Engineer: The target is the Complex 1 LYR protein domain-containing protein from Rhabditomorpha.

Target sequence: MSSAITKSAWVQLYKQLQKEAEKIPQYNYRSFYHRRIRDHFVANRAVKDVEQQKKLFQEAQKELESLKRQVVFCSLYPHNKTIVEQKLGH

Starting binder sequence: SLVFPIVPILIAGTIAEVIKLLKEGKPEEALETVYDRKRNILNLIDEEDKKAEEEGDEEEIDRLDDLILAVAQIFYSLIEIVDKAIEEKEAAQ

Co-folded model of the target and the binder:
Amino acid sequence: MSSAITKSAWVQLYKQLQKEAEKIPQYNYRSFYHRRIRDHFVANRAVKDVEQQKKLFQEAQKELESLKRQVVFCSLYPHNKTIVEQKLGH
Amino acid sequence: SLVFPIVPILIAGTIAEVIKLLKEGKPEEALETVYDRKRNILNLIDEEDKKAEEEGDEEEIDRLDDLILAVAQIFYSLIEIVDKAIEEKEAAQ
């Protein structure tokens, strides 16, 4: 049966992406991913063609895996300290 | 599930905390508070979502999915407000 990606499947993936992005210690990268994930989620859910929905869902799943690697990298090489000091202390 | 009445209370508390911190000129602390509270609220909902999945309670799953989307939208708006406050503070320096 060729079925559209369900609301629950999209919400589950969106939840996972947001939880992963929250692990980023740098606030500007964290805010960037927060916006990107939301924007992609809204755009992807507007798509009605089932085959395109499946493709976009698979791409979002790959983005989750890439984000997990990015989180590890950002955690090992944190930006210079305190959000307040970043604009002044460099 | 108790998350449905509790989550709005937690959000109201977060908004109050953010307003206080913004008035004190501490938008960076407000941002970290927003992310911390968002994480805690979503973890609470996630625990209920796991229970609903184990029980096969599709109506509860659908209600929890709607709650997640509402929380995400509210926190998205709050983060945008606090990000703007950070930018305004930096521009004033």

Analyst: However plausible, the structures and binding effects here are all computed, not measured.

Engineer: What does Y35F do in the binder's second helix?

Analyst: Predicted affinity rises, and this design becomes the parent sequence. The tyrosine rests against target R30 and hydrogen-bonds to S31. Phenylalanine gives up that bond but lies against target E22, R30 and H34, so broader ring packing may outweigh the loss.

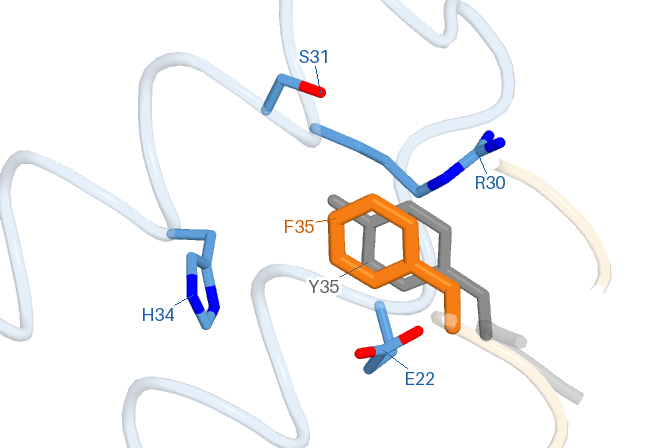
Y35F near target E22, R30, S31 and H34, with the old side chain gray, the new one orange and target residues blue. These views use one predicted model apiece and draw its polar contacts as dashes; the description keeps to bonds found in a majority of the models.

Engineer: And adding A72M in the third helix?

Analyst: The predicted effect is positive, so the mutation is kept. Both residues contact target Y14. Methionine gains no new partner, but its long, flexible side chain may cover the aromatic ring more fully.

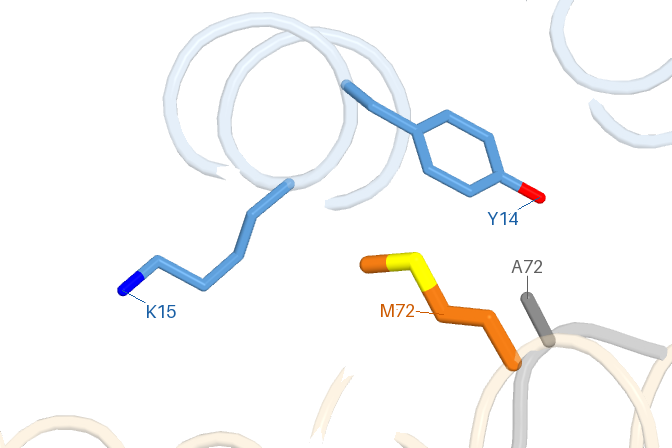
A72M with target Y14 and K15.

Engineer: What about K38G in helix 2?

Analyst: Predicted affinity falls sharply. The lysine only grazes target Q18 and H34, and glycine makes no lasting contact. That small loss hardly explains the drop, though glycine may also weaken the helix.

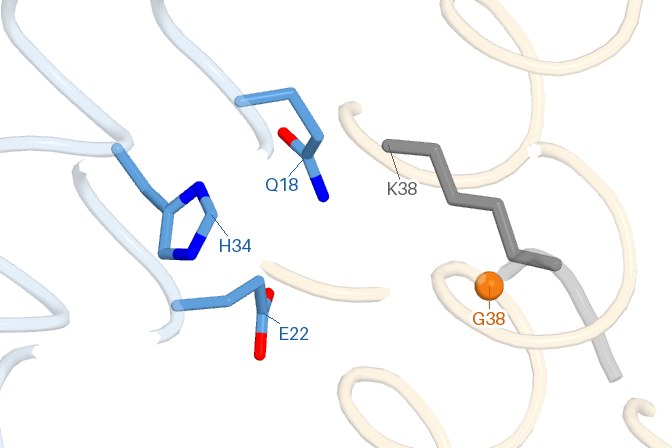
K38G with target Q18, E22 and H34.

Engineer: How does L69R in helix 3 fare?

Analyst: It is predicted to destabilize the complex severely. The leucine sits against target V11 and F41, a hydrophobic patch that probably resists a buried charge. The arginine design has no reliable binding arrangement, so its contacts are unknown.

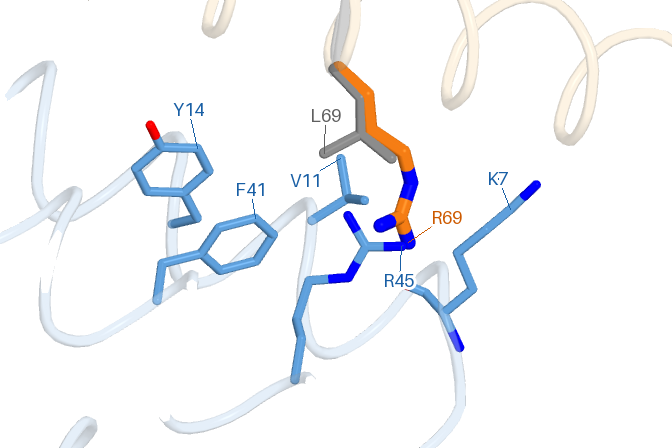
L69R, overlaid on the earlier design's pose, with target K7, V11, Y14, F41 and R45.

Engineer: What happens with D46L in helix 2?

Analyst: Predicted affinity decreases greatly. The aspartate forms salt bridges with target K15 and K19. Leucine still touches K15 but cannot pair with either charge, which likely costs more than the contacts gained elsewhere repay.

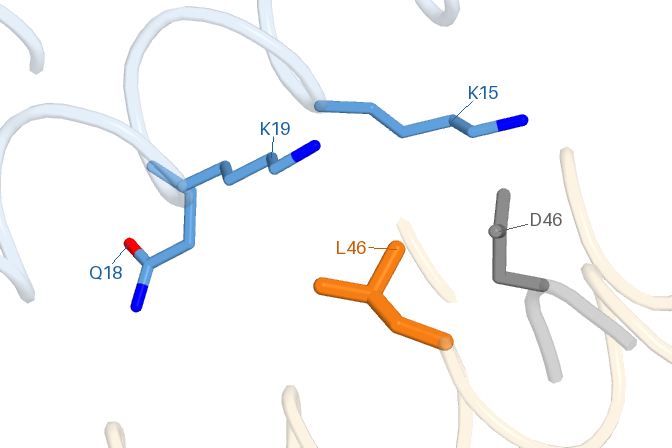
D46L with target K15, Q18 and K19.

Engineer: Back at binder position 35, what does F35W do?

Analyst: Predicted affinity is essentially unchanged, so phenylalanine stays. In the current parent sequence it contacts target S31 and H34, whereas tryptophan meets E22, R30 and H34. The larger ring seems to fit, and helix 3 gains some packing, without a clear net benefit.

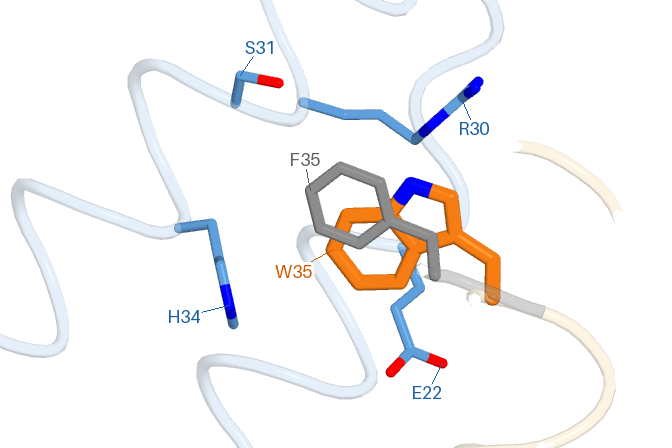
F35W with target E22, R30, S31 and H34.

Engineer: And F35Y?

Analyst: Predicted affinity increases greatly, giving a new parent sequence that differs from the start only by A72M. Tyrosine exchanges packing against target S31 and H34 for packing against E22 and R30, and hydrogen-bonds to R30 and H34. Helix 3 gains the same contacts as with tryptophan, so the hydrogen bonds are the likelier advantage. Tyrosine loses to phenylalanine alongside binder A72, where it bonds to target S31 instead, which suggests that its value depends on how the binder sits with M72.

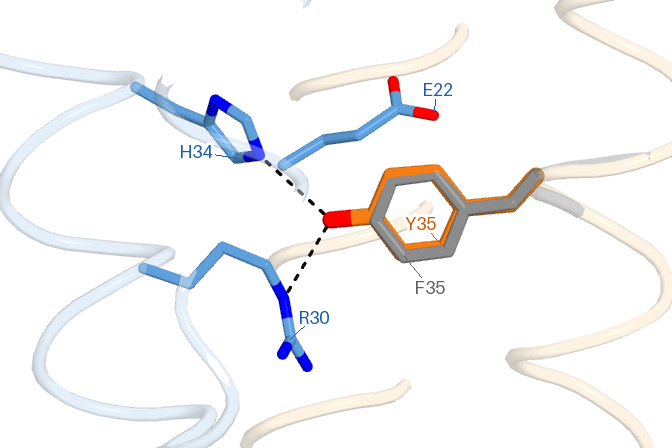
F35Y, with the old binder overlaid on the new pose, near target E22, R30 and H34.

Engineer: What does D83W do in helix 3?

Analyst: The predicted effect is strongly negative. The aspartate lies against target Y27 and forms a salt bridge with R30. Tryptophan keeps only the Y27 contact, so the lost charge pair or the added bulk may be responsible.

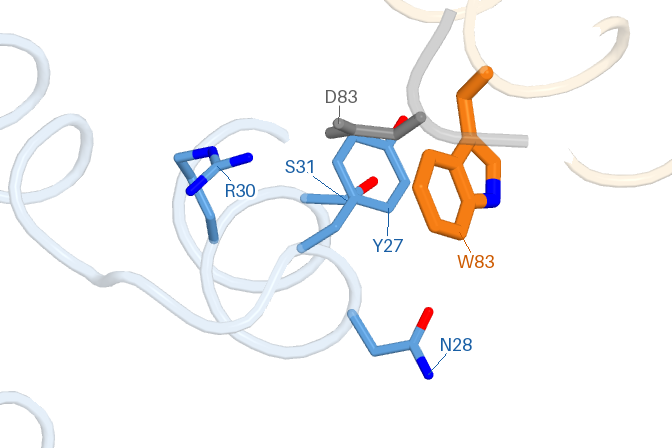
D83W with target Y27, N28, R30 and S31.

Engineer: And I86D, a turn farther along?

Analyst: Predicted affinity falls. Isoleucine packs against target Y27, while aspartate hardly reaches it. A short, charged side chain is probably a poor replacement for a nonpolar surface beside that ring.

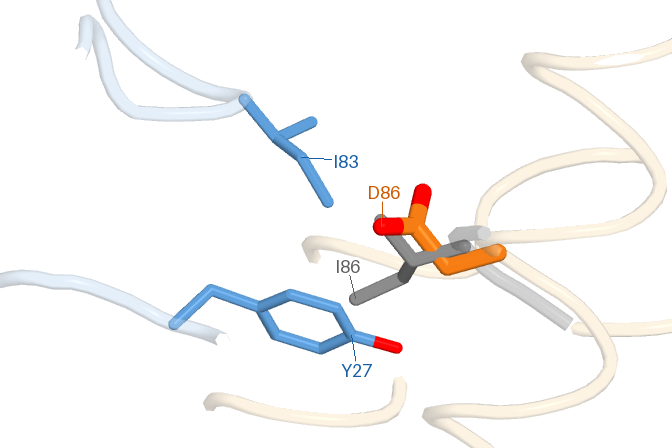
I86D, with the old binder overlaid on the new pose, near target Y27 and I83.

Engineer: How about Q73Y, also in helix 3?

Analyst: The predicted effect is about neutral, and the mutation is not kept. The glutamine has no persistent target contact in the parent sequence, and tyrosine only brushes target R38. This position appears peripheral.

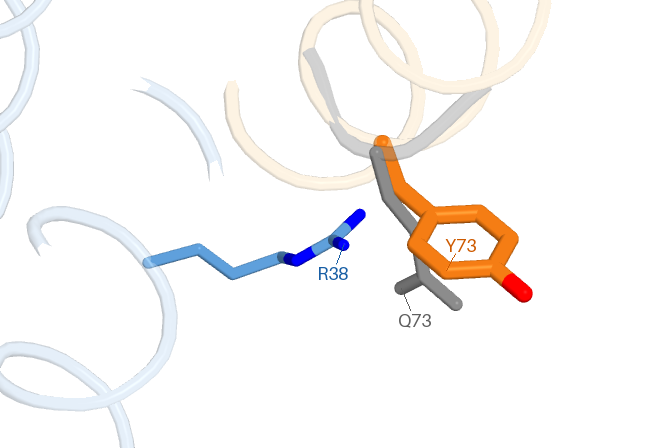
Q73Y with target R38.

Engineer: What does Y35Q give?

Analyst: A decrease in predicted affinity. Glutamine still contacts target E22 but loses the packing against R30 and the hydrogen bonds to R30 and H34. Polarity alone apparently cannot replace tyrosine.

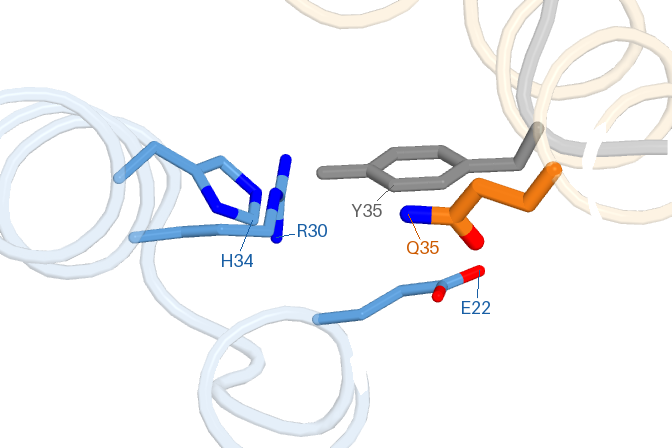
Y35Q with target E22, R30 and H34.

Engineer: What about D62K, early in helix 3?

Analyst: Predicted affinity falls steeply. The aspartate's salt bridge with target K7 gives way to a glancing contact between two lysines, probably turning attraction into repulsion.

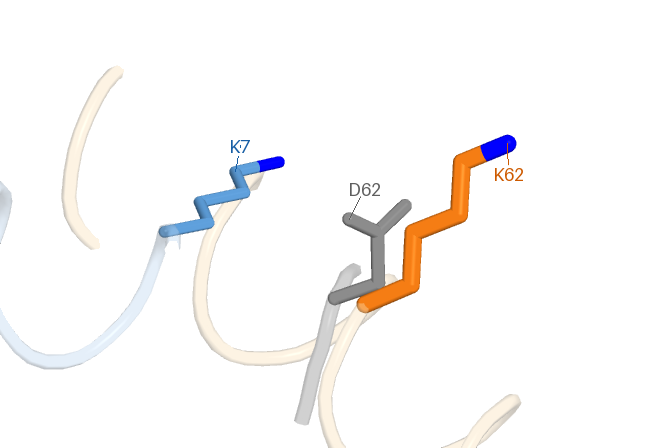
D62K with target K7.

Engineer: How does Y35H compare with the parent sequence?

Analyst: It is predicted to destabilize the complex. Like glutamine, histidine keeps target E22 but loses R30 and H34. Although aromatic and polar, it may be too short to reach the tyrosine's hydrogen-bond partners.

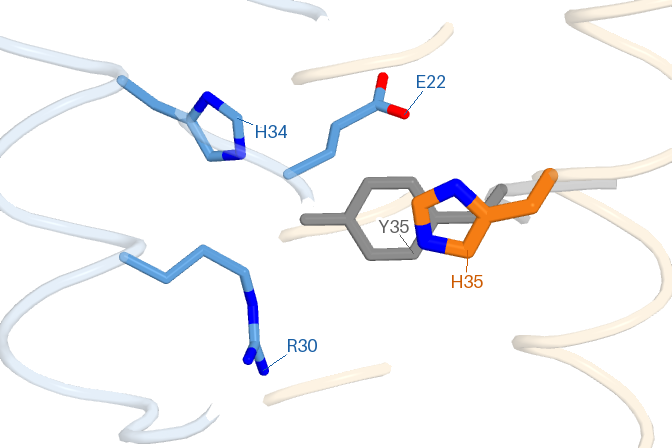
Y35H with target E22, R30 and H34.

Engineer: And D62E?

Analyst: The predicted effect is negative. Glutamate preserves the salt bridge with target K7 and adds packing against it, so the contacts do not explain the result. The shorter aspartate may simply offer better geometry.

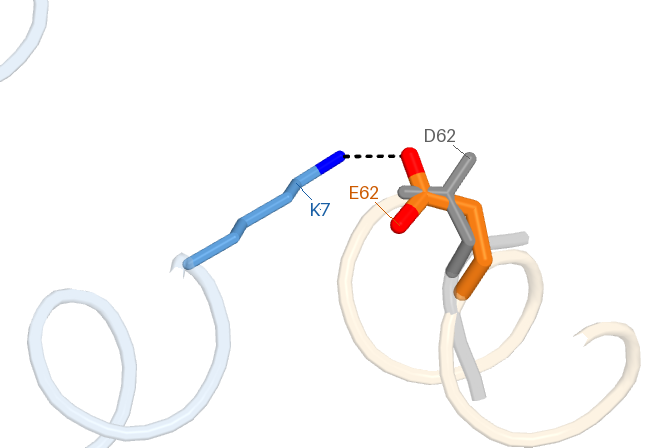
D62E with target K7.

Engineer: What happens with R39K in helix 2 and L69F in helix 3 together?

Analyst: Predicted affinity decreases sharply. Binder R39 only skims target E22, and lysine loses even that. At binder position 69, phenylalanine keeps target Y14 and F41 but trades V11 for V42. The ring may fit this patch less well than leucine, but neither mutation appears alone, so the blame cannot be assigned.

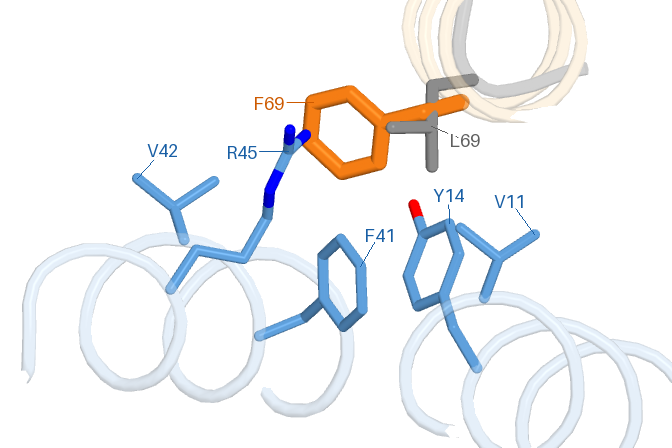
L69F with target V11, Y14, F41, V42 and R45.

Engineer: And D49L in helix 2 combined with I68S in helix 3?

Analyst: The pair is predicted to stabilize the complex, and both enter the parent sequence. Binder position 49 swaps a faint contact with target Q12 for one with K15. At position 68, packing against target V11 and K15 gives way to a serine hydrogen bond with K15. A hydroxyl suits that lysine, but either mutation could account for the gain.

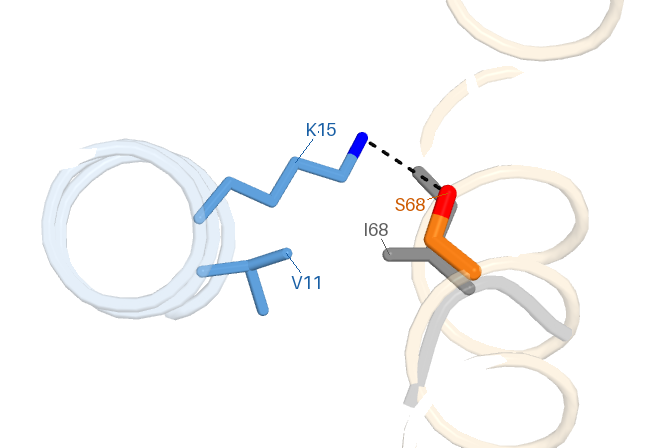
I68S with target V11 and K15.

Engineer: What does D66W do in helix 3?

Analyst: Predicted affinity falls. The aspartate forms a salt bridge with target K7, while tryptophan finds no stable partner. That lysine seems to benefit from binder D66 even with D62 present.

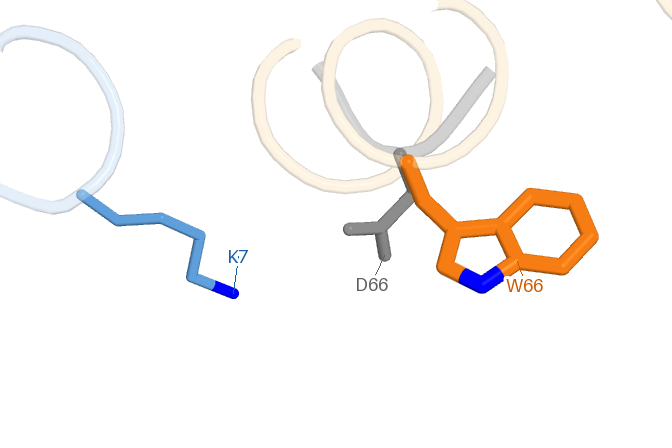
D66W with target K7.

Engineer: Which design comes out best overall?

Analyst: The one carrying D49L, I68S and A72M, whose predicted affinity is far above that of the start.

Final sequence: SLVFPIVPILIAGTIAEVIKLLKEGKPEEALETVYDRKRNILNLIDEELKKAEEEGDEEEIDRLDDLSLAVMQIFYSLIEIVDKAIEEKEAAQ

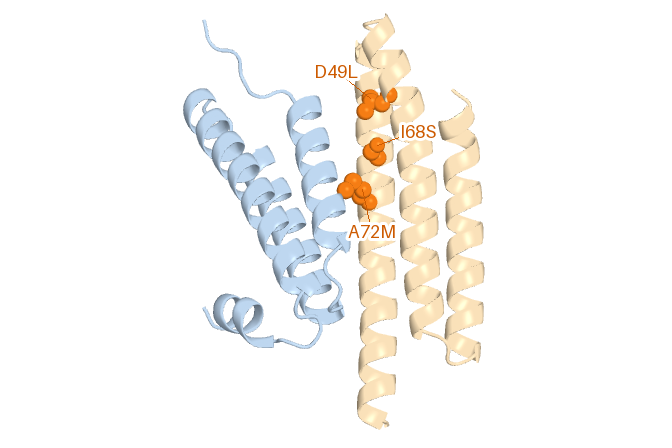
The whole final complex, with the target pale blue, the binder pale orange and side chains that differ from the start as orange spheres.

Engineer: So what does this target want from a binder?

Analyst: The predictions favor a hydrophobic center with charge pairs around it, presented by binder helices 2 and 3. In the center, they favor leucine at 69 against target V11, Y14 and F41, and methionine at 72 against target Y14, K15 and Q18. With M72 present, binder position 35 does best as tyrosine, hydrogen-bonding to target R30 and H34. Nonpolar binder I86 suits target Y27.

Aspartates are favored at binder 62 and 66 for target K7, at 46 for target K15, and at 83 near target Y27 and R30. Binder K38 and R39 pair with target E22 in the final model. Binder L49 and S68 are supported only as a pair, while position 73 tolerates tyrosine.

The predictions argue against introducing charge at binder 69 or 86, placing glycine at 38, using glutamine or histidine at 35, or combining R39K with L69F. They also disfavor hydrophobic replacements for the aspartates at 46, 66 and 83, and either reversing the charge or lengthening the side chain at 62.